# Editing a minibinder against a DUF4351 protein

Our target was a DUF4351 domain-containing protein from Thiohalocapsa marina, possibly just one domain of it.

Target sequence: MICLPAGLEVDFRQQLYAYEEQQRMPYVTTVEQAGVEKGLQQGLQQGLQQGLQQGLQQGLQRGEATILQRLLSMKFGAEAAEQYRTRIEAAEPEQLERWSERILNAETPEMIFH

The site was mostly helical, mixing hydrophobic and charged side chains. Against it stood a helical minibinder of 65 residues.

Starting binder: SAMKHLPRLERRVWLLLKLTLLVRGVENGMSEDEAVAAARRYYDDEEDIRRFRRQFREVRRAAAQ

Here is the predicted structure of the unmutated complex.
């Protein structure tokens, strides 16, 4: 399934790009820096629903890995972030989602990655 | 949360968006109210906004340590 909420996937992306054009909205720039926008651009360039889904998957995985590295560094310091870098970069999508769900409430890195 | 009821791919997108807003908000030195205002462009449920505000405070506190 491939369609993120029943047709809203295209509308969601269009809204993100519209906000980016304003350039006064830091969160649009932040989403772009997390790599989601790159996945959307790849999908749009391919012009196919399958290509869009594939580009979104790549953008999500890259964005998740990037944001986890940054949150680890912010919450636990650069050494902790480096300790887990290779594991994050090699992670399966299910792991990235699980760790992303855990990191806001985690008091230690071990609480995220167990 | 309402996020757990979405298809898996959409949940990943929304979770990534939330984390990104939190990180960039703290990195850019936003006030809590500024960060919440940015989040309201994407969230229309007040419980989600209250949770975002709390999470922003927590990330900011952790980053200051």
């Amino acid at each position: 399934m491939i369609c993120l909420p029943a047709g809203l996937e295209v509308d969601f992306r269009q809204q993100l790009y519209a906000y980016e054009e304003q350039q006064r909205m830091p969160y649009v720039t932040t989403v772009e820096q997390a790599g989601v926008e790159k996945g959307l651009q790849q999908g749009l360039q391919q012009g196919l629903q399958q290509g869009l889904q594939q580009g979104l998957q790549q953008g999500l995985q890259r964005g998740e890995a990037t944001i986890l590295q940054r949150l680890l560094s912010m919450k636990f310091g650069a050494e902790a972030a480096e300790q887990y870098r290779t594991r994050i970069e090699a992670a399966e999508p299910e792991q990235l989602e699980r760790w992303s769900e855990r990191i806001l409430n985690a008091e230690t890195p071990e609480m995220i990655f167990h | 949360s309402a996020m757990k009821h979405l298809p898996r791919l959409e949940r990943r997108v929304w979770l990534l968006l939330k984390l990104t807003l939190l990180v960039r908000g703290v990195e850019n030195g936003m006030s809590e109210d500024e960060a919440v205002a940015a989040a309201r462009r994407y969230y229309d449920d007040e419980e989600d906004i209250r949770r975002f505000r709390r999470q922003f405070r927590e990330v900011r506190r952790a980053a200051a340590q």

All structures and binding effects here were predicted by a model, and none came from experiment. Each mutant was built on, and compared with, the best design so far, which we'll call the reference. Edits always name binder residues.

## R12K, V13F, L15Q and L21F

In the binder's first helix, R12 reached target Q57, L60, E64 and E97, V13 touched target F12 and L60, and L15 lay against target S100 and E101. Binder L21 had no steady partner.

This mutant was predicted to bind far worse than the reference. Lysine kept only the salt bridge to target E64, and glutamine lost its partners, so thinner contact probably hurt.

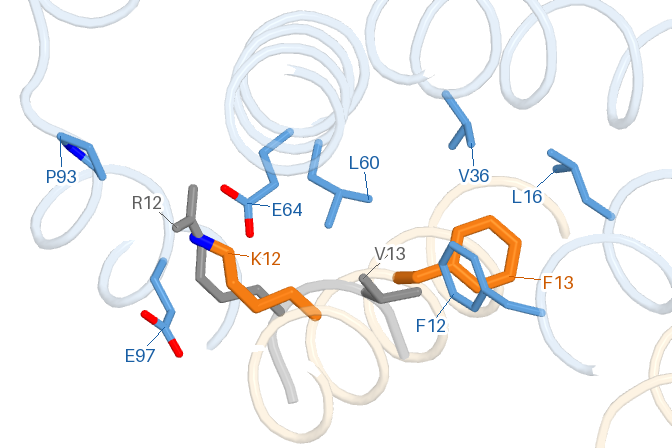
R12K and V13F near target F12, L60, E64 and E97, with old side chains gray, new ones orange and target residues blue. Each close-up shows one of several predicted models, with close polar atoms joined by dashes; the discussion ignores those that don't recur across predictions.

## R12F, T20L, R24F and A38V

Besides the well-connected R12, these edits replaced binder T20, which grazed target I67, R24, near the like-charged target R70, and A38, which lacked contacts.

The predicted consequence was much weaker binding. New packing at binder positions 20 and 24 apparently could not offset losses that included the salt bridge to target E64.

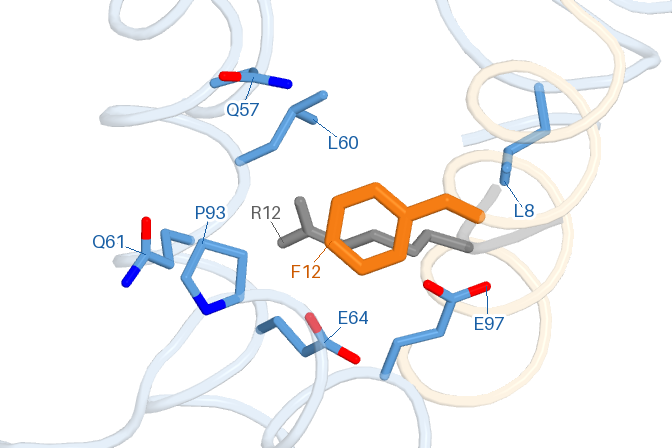
R12F with target Q57, L60, E64 and E97.

## L19V and E27D

Binder L19 nestled among target I67, L71, S100 and L104, while binder E27 paired with target R70 and touched M74.

Under these edits, computed affinity went down. Aspartate kept its partners, but valine no longer reached target S100 or L104, suggesting it was too short.

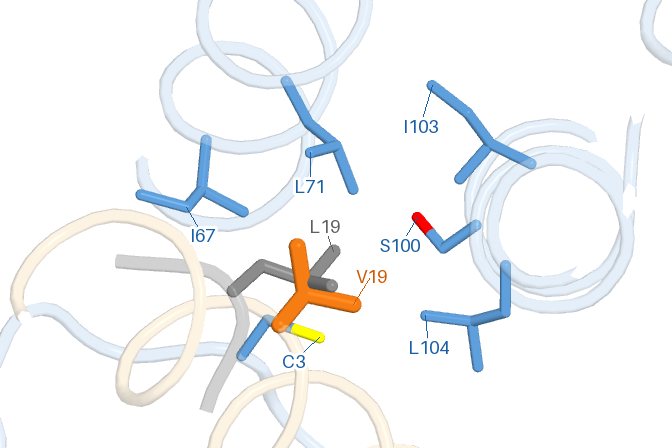
L19V with target I67, L71, S100 and L104.

## K18W, R24H, E27D and R41E

Binder K18 brushed target L104, R24 and E27 sat by target R70, and R41 had no partner.

The mutant was a far worse predicted binder. Histidine removed the like-charge pairing, but aspartate lost target M74 and the binder shifted, leaving no single culprit.

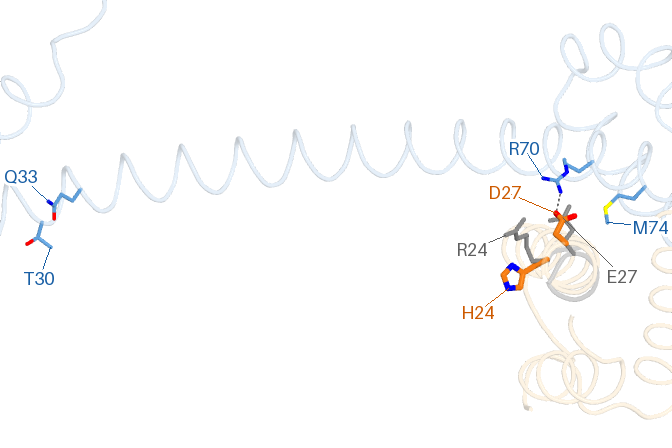
E27D and R24H with target R70 and M74.

## Q55H

Over in the binder's third helix, Q55 rested on target L104.

The modelled consequence was stronger binding, and this became the reference. Histidine kept that contact, while binder T20 settled against target I67 and binder A63 made a backbone hydrogen bond with target M74. Perhaps the ring seated the whole binder better.

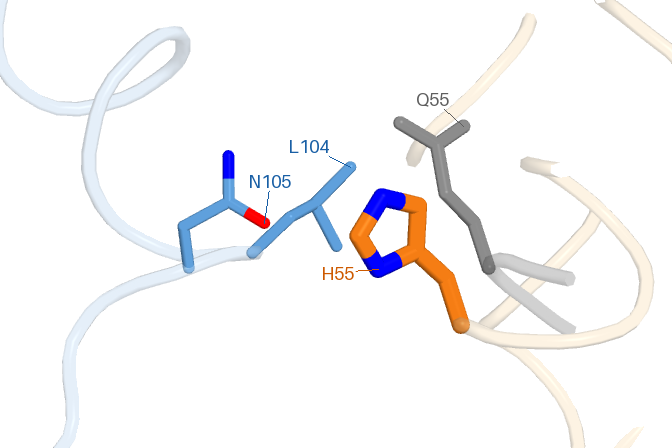
Q55H with target L104 and N105.

## R12N

Binder R12 now lay along target L60 and E97 and formed a salt bridge with E64.

With this edit alone, predicted affinity fell sharply. Asparagine touched only target E97. Arginine's length and charged, branched tip probably mattered together, since the lysine mutant had also fared badly.

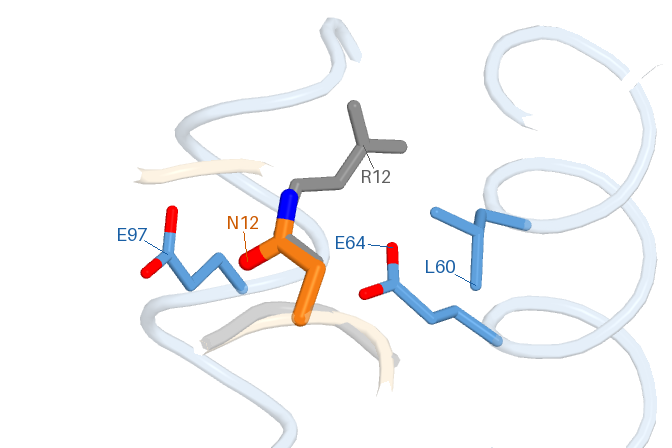
R12N with target L60, E64 and E97, the old binder overlaid on the new pose.

## L15F, V23L, E58D and A62I

Binder L15 touched target S100 and E101, and V23 sat among target I67, R70, L71 and M74. In the third helix, E58 grazed target L104 and A62 met target K75.

This was a much poorer binder in the model. Leucine lost target I67, and the backbone hydrogen bond to target M74 disappeared, possibly because added bulk displaced the helices.

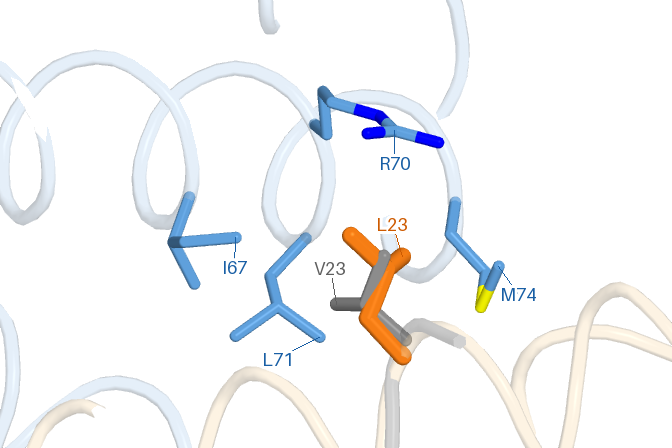
V23L with target I67, R70, L71 and M74.

## L9V

Binder L9 only skimmed target Q57 and L60.

Predicted binding was essentially preserved, and the reference stayed. Valine skimmed the same residues, so little seemed to be at stake.

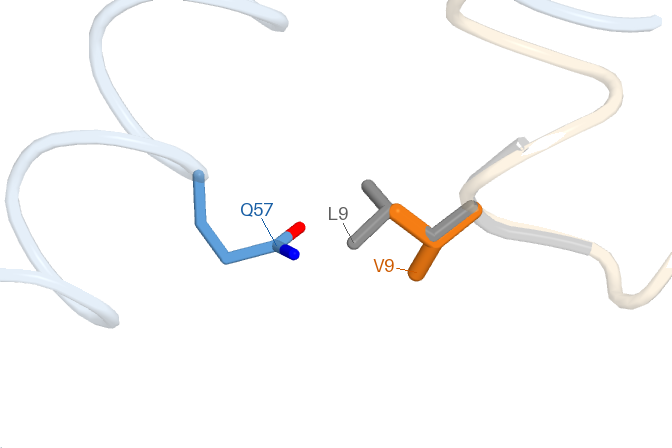
L9V with target Q57, the old binder overlaid.

## L16R and R24F

Binder L16 covered target L60, G63, E64 and I67, and binder R24 still neighboured target R70.

Under this pair, modelled affinity dropped. Phenylalanine found target L4, P5 and L8, but arginine retained only target G63. A charge probably suited this largely nonpolar patch poorly.

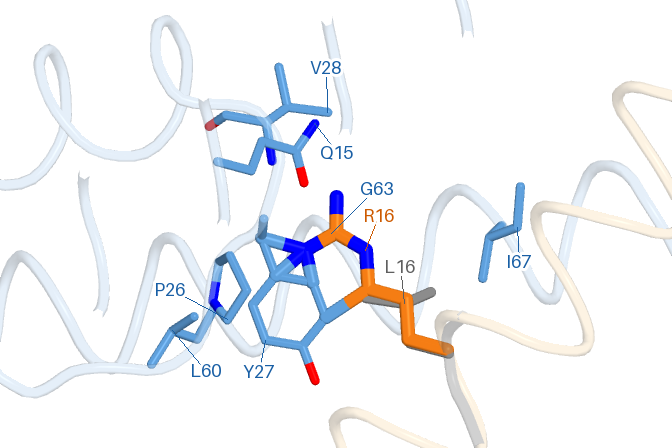
L16R with target L60, G63 and I67, the old binder overlaid.

## L15F and A62V

Again, binder L15 lay on target S100 and E101, and binder A62 on target K75.

The mutant was expected to bind less well than the reference. Phenylalanine lost target S100, and the backbone bond to target M74 vanished again. Either larger side chain could have been responsible.

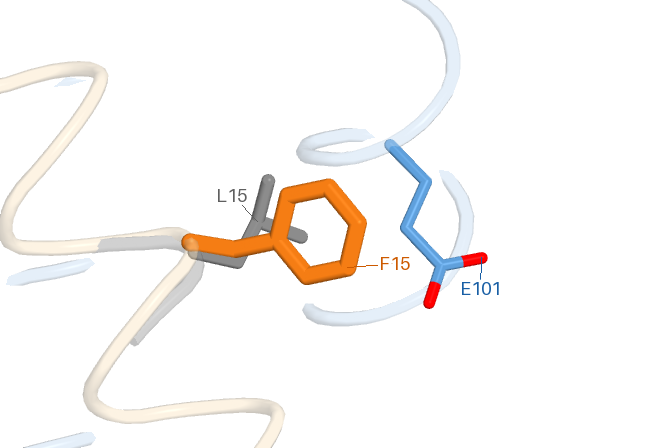
L15F with target E101, the old binder overlaid.

## L16I

This edit changed only the branching of binder L16, which spanned target L60, G63, E64 and I67.

The computed consequence was weakened binding. Isoleucine lost target G63 and I67, suggesting that shape mattered here as well as hydrophobicity.

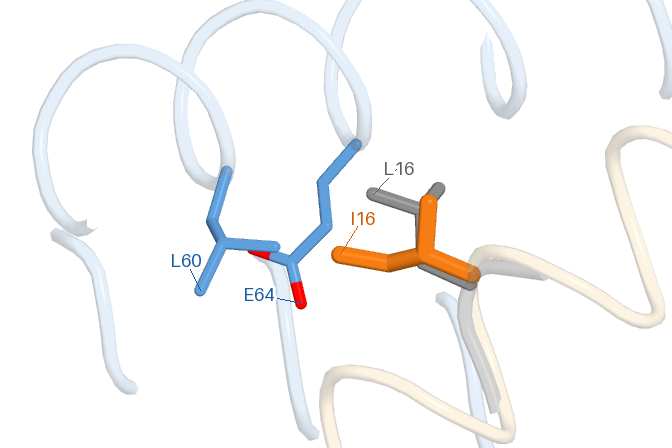
L16I with target L60 and E64, the old binder overlaid.

## K18A, L22H, V23A and E58R

Binder K18, L22 and, lightly, E58 all touched target L104, while binder V23 filled the patch around target I67 and M74.

Predicted affinity went down steeply, and the model could not place the binder reliably. Stripping hydrophobic surface may have been the cause, but there were no trustworthy contacts to inspect.

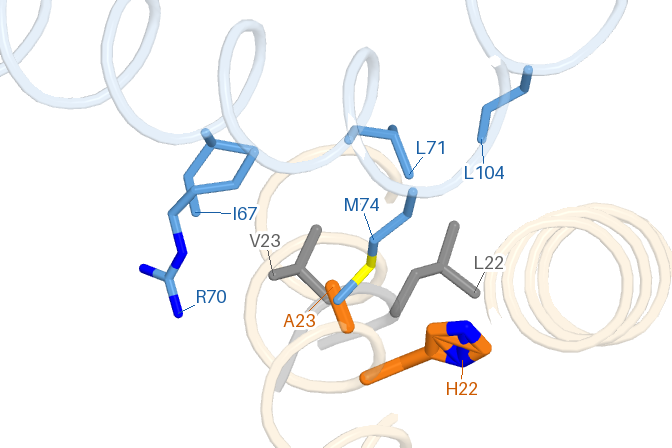
V23A and L22H with target I67, M74 and L104, the mutant overlaid on the earlier pose.

## R8Y and L22I

Binder R8 formed salt bridges with target E94 and E97, and binder L22 leaned on target L104.

This was a far weaker predicted binder. Both replacements merely grazed the target, so lost charge pairing and looser packing may each have contributed.

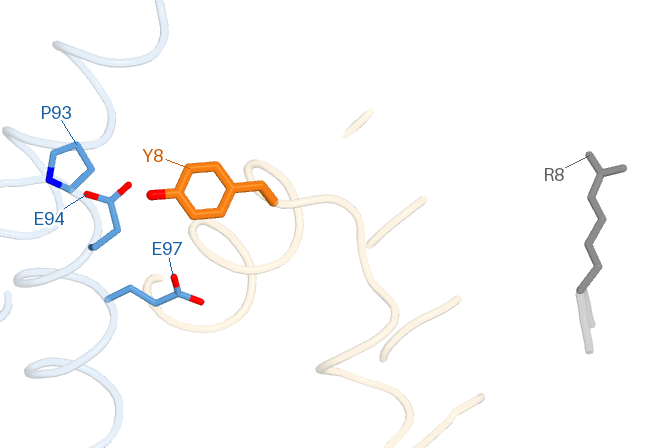
R8Y with target P93, E94 and E97, the old binder overlaid.

## L15R and V59I

Binder L15 sat by target S100 and the acidic E101, and binder V59 touched target L71 and M74.

The predicted consequence was strengthened binding, making this the reference. Both positions kept their partners, and arginine added a salt bridge to target E101. That was a plausible source of the gain, though neither edit was tested alone.

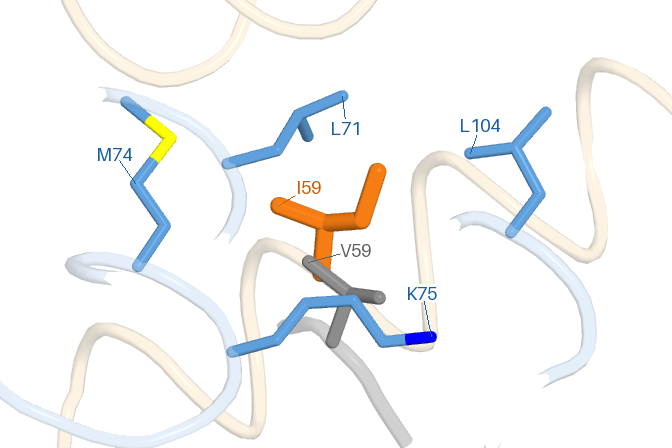
V59I with target L71, M74, K75 and L104.

## V13I, L19Q, T20I and Y43F

Binder V13 touched target L56 and L60, L19 met target I67, L71, I103 and L104, and T20 grazed target I67. Binder Y43, in a loop, had no partner.

Under these edits, computed affinity went up, and all were carried forward. Binder I13 packed against target F12, L16 and L60, and binder I20 against target I67. Glutamine, unlike the earlier valine, still reached target L104, and it hydrogen-bonded to the backbone of target S100. Any of these might have helped.

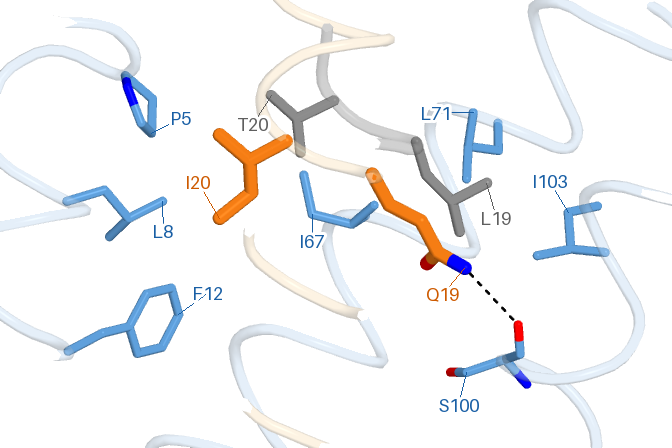
L19Q and T20I with target I67, L71 and S100.

## E27R and A62H

Binder E27 held its salt bridge to target R70, and binder A62 touched target K75.

The mutant was predicted to bind far worse than the reference. Histidine still touched target K75, but arginine put a positive charge beside target R70, probably turning attraction into repulsion.

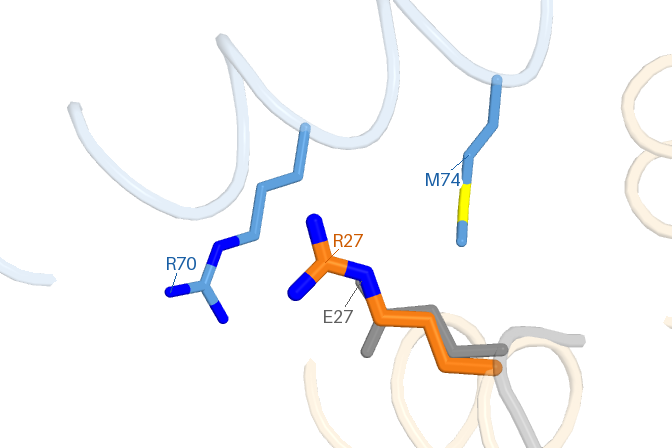
E27R with target R70 and M74.

## L9R, R15H, K18Y and R41Q

Binder L9 now touched target Y19, and binder R15 paired with target E101. Binder K18 and R41 had no steady partners.

The modelled consequence was weaker binding. Arginine met target L56, tyrosine found target L104, and histidine bonded to the backbone of target S100, but these apparently did not repay losses including the bridge to target E101.

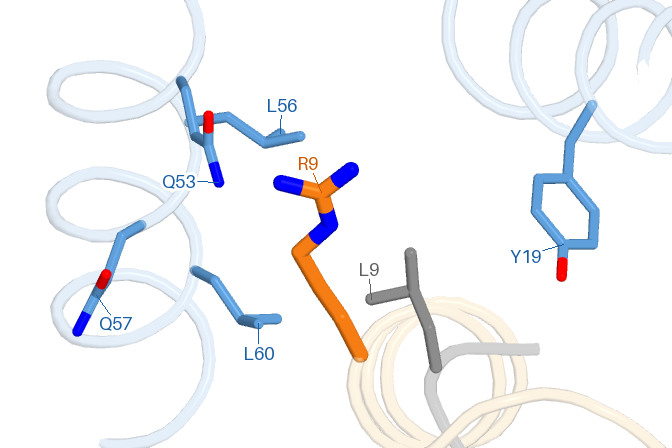
L9R with target Y19, L56 and L60.

## A62S

Near the end of the binder's third helix, A62 rested against target K75.

Under this edit, predicted affinity held about steady, and the reference stayed. Serine, similarly small, kept the same contact.

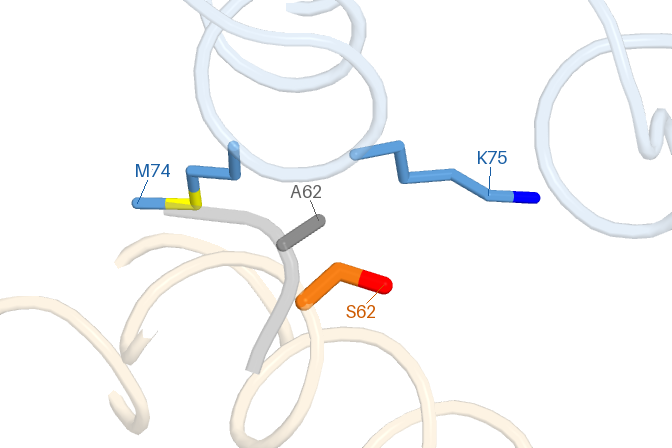
A62S with target M74 and K75.

## A62Q

This edit put a longer, polar side chain in place of binder A62, beside target K75.

The mutant was about as good a predicted binder as the reference, and was not kept. Glutamine added a hydrogen bond to target K75, perhaps worth little where water could compete.

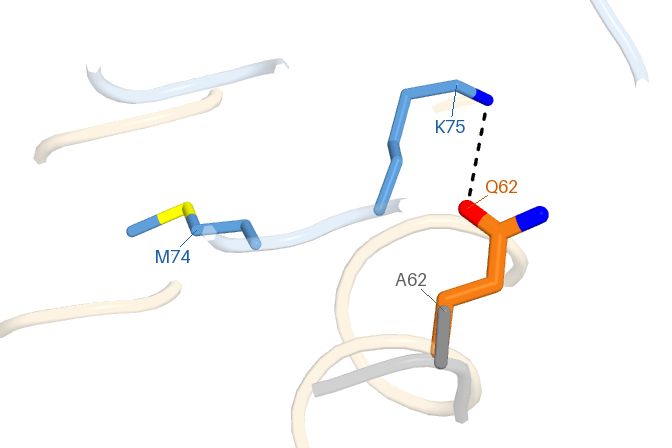
A62Q with target M74 and K75.

## What this target wants from a binder

The best design carried V13I, L15R, L19Q, T20I, Y43F, Q55H and V59I, and was predicted to bind far better than the start, with a confidently modelled interface.

Final binder: SAMKHLPRLERRIWRLLKQILLVRGVENGMSEDEAVAAARRYFDDEEDIRRFRRHFREIRRAAAQ

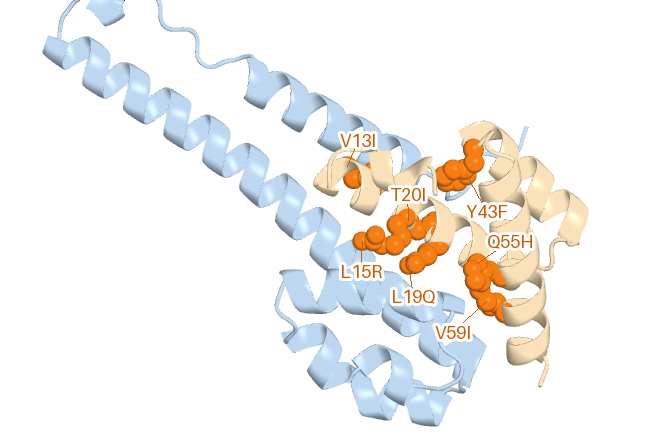
The final complex, with the target pale blue, the binder pale orange and side chains that differ from the start as orange spheres.

The predictions favored a hydrophobic stripe along the binder's first helix: I13, L16, I20, L22 and V23, covering target F12, L60, I67, L71, M74 and L104. Binder position 19 seemed to need reach, whether from leucine or glutamine. In the third helix, they favored histidine at 55 against target L104, with I59 and A63 against target M74.

Around that stripe, they favored complementary charges: binder arginines at 8, 12 and 15 facing target E97, E64 and E101, and binder E27 facing target R70. Binder position 9 tolerated valine, and 62 tolerated serine or glutamine.

The clearest things to avoid, because single edits showed them, were shortening binder R12 to asparagine and changing the branching of binder L16. Combined edits also argued against a positive charge at binder 27 or 16, and against resizing binder V23.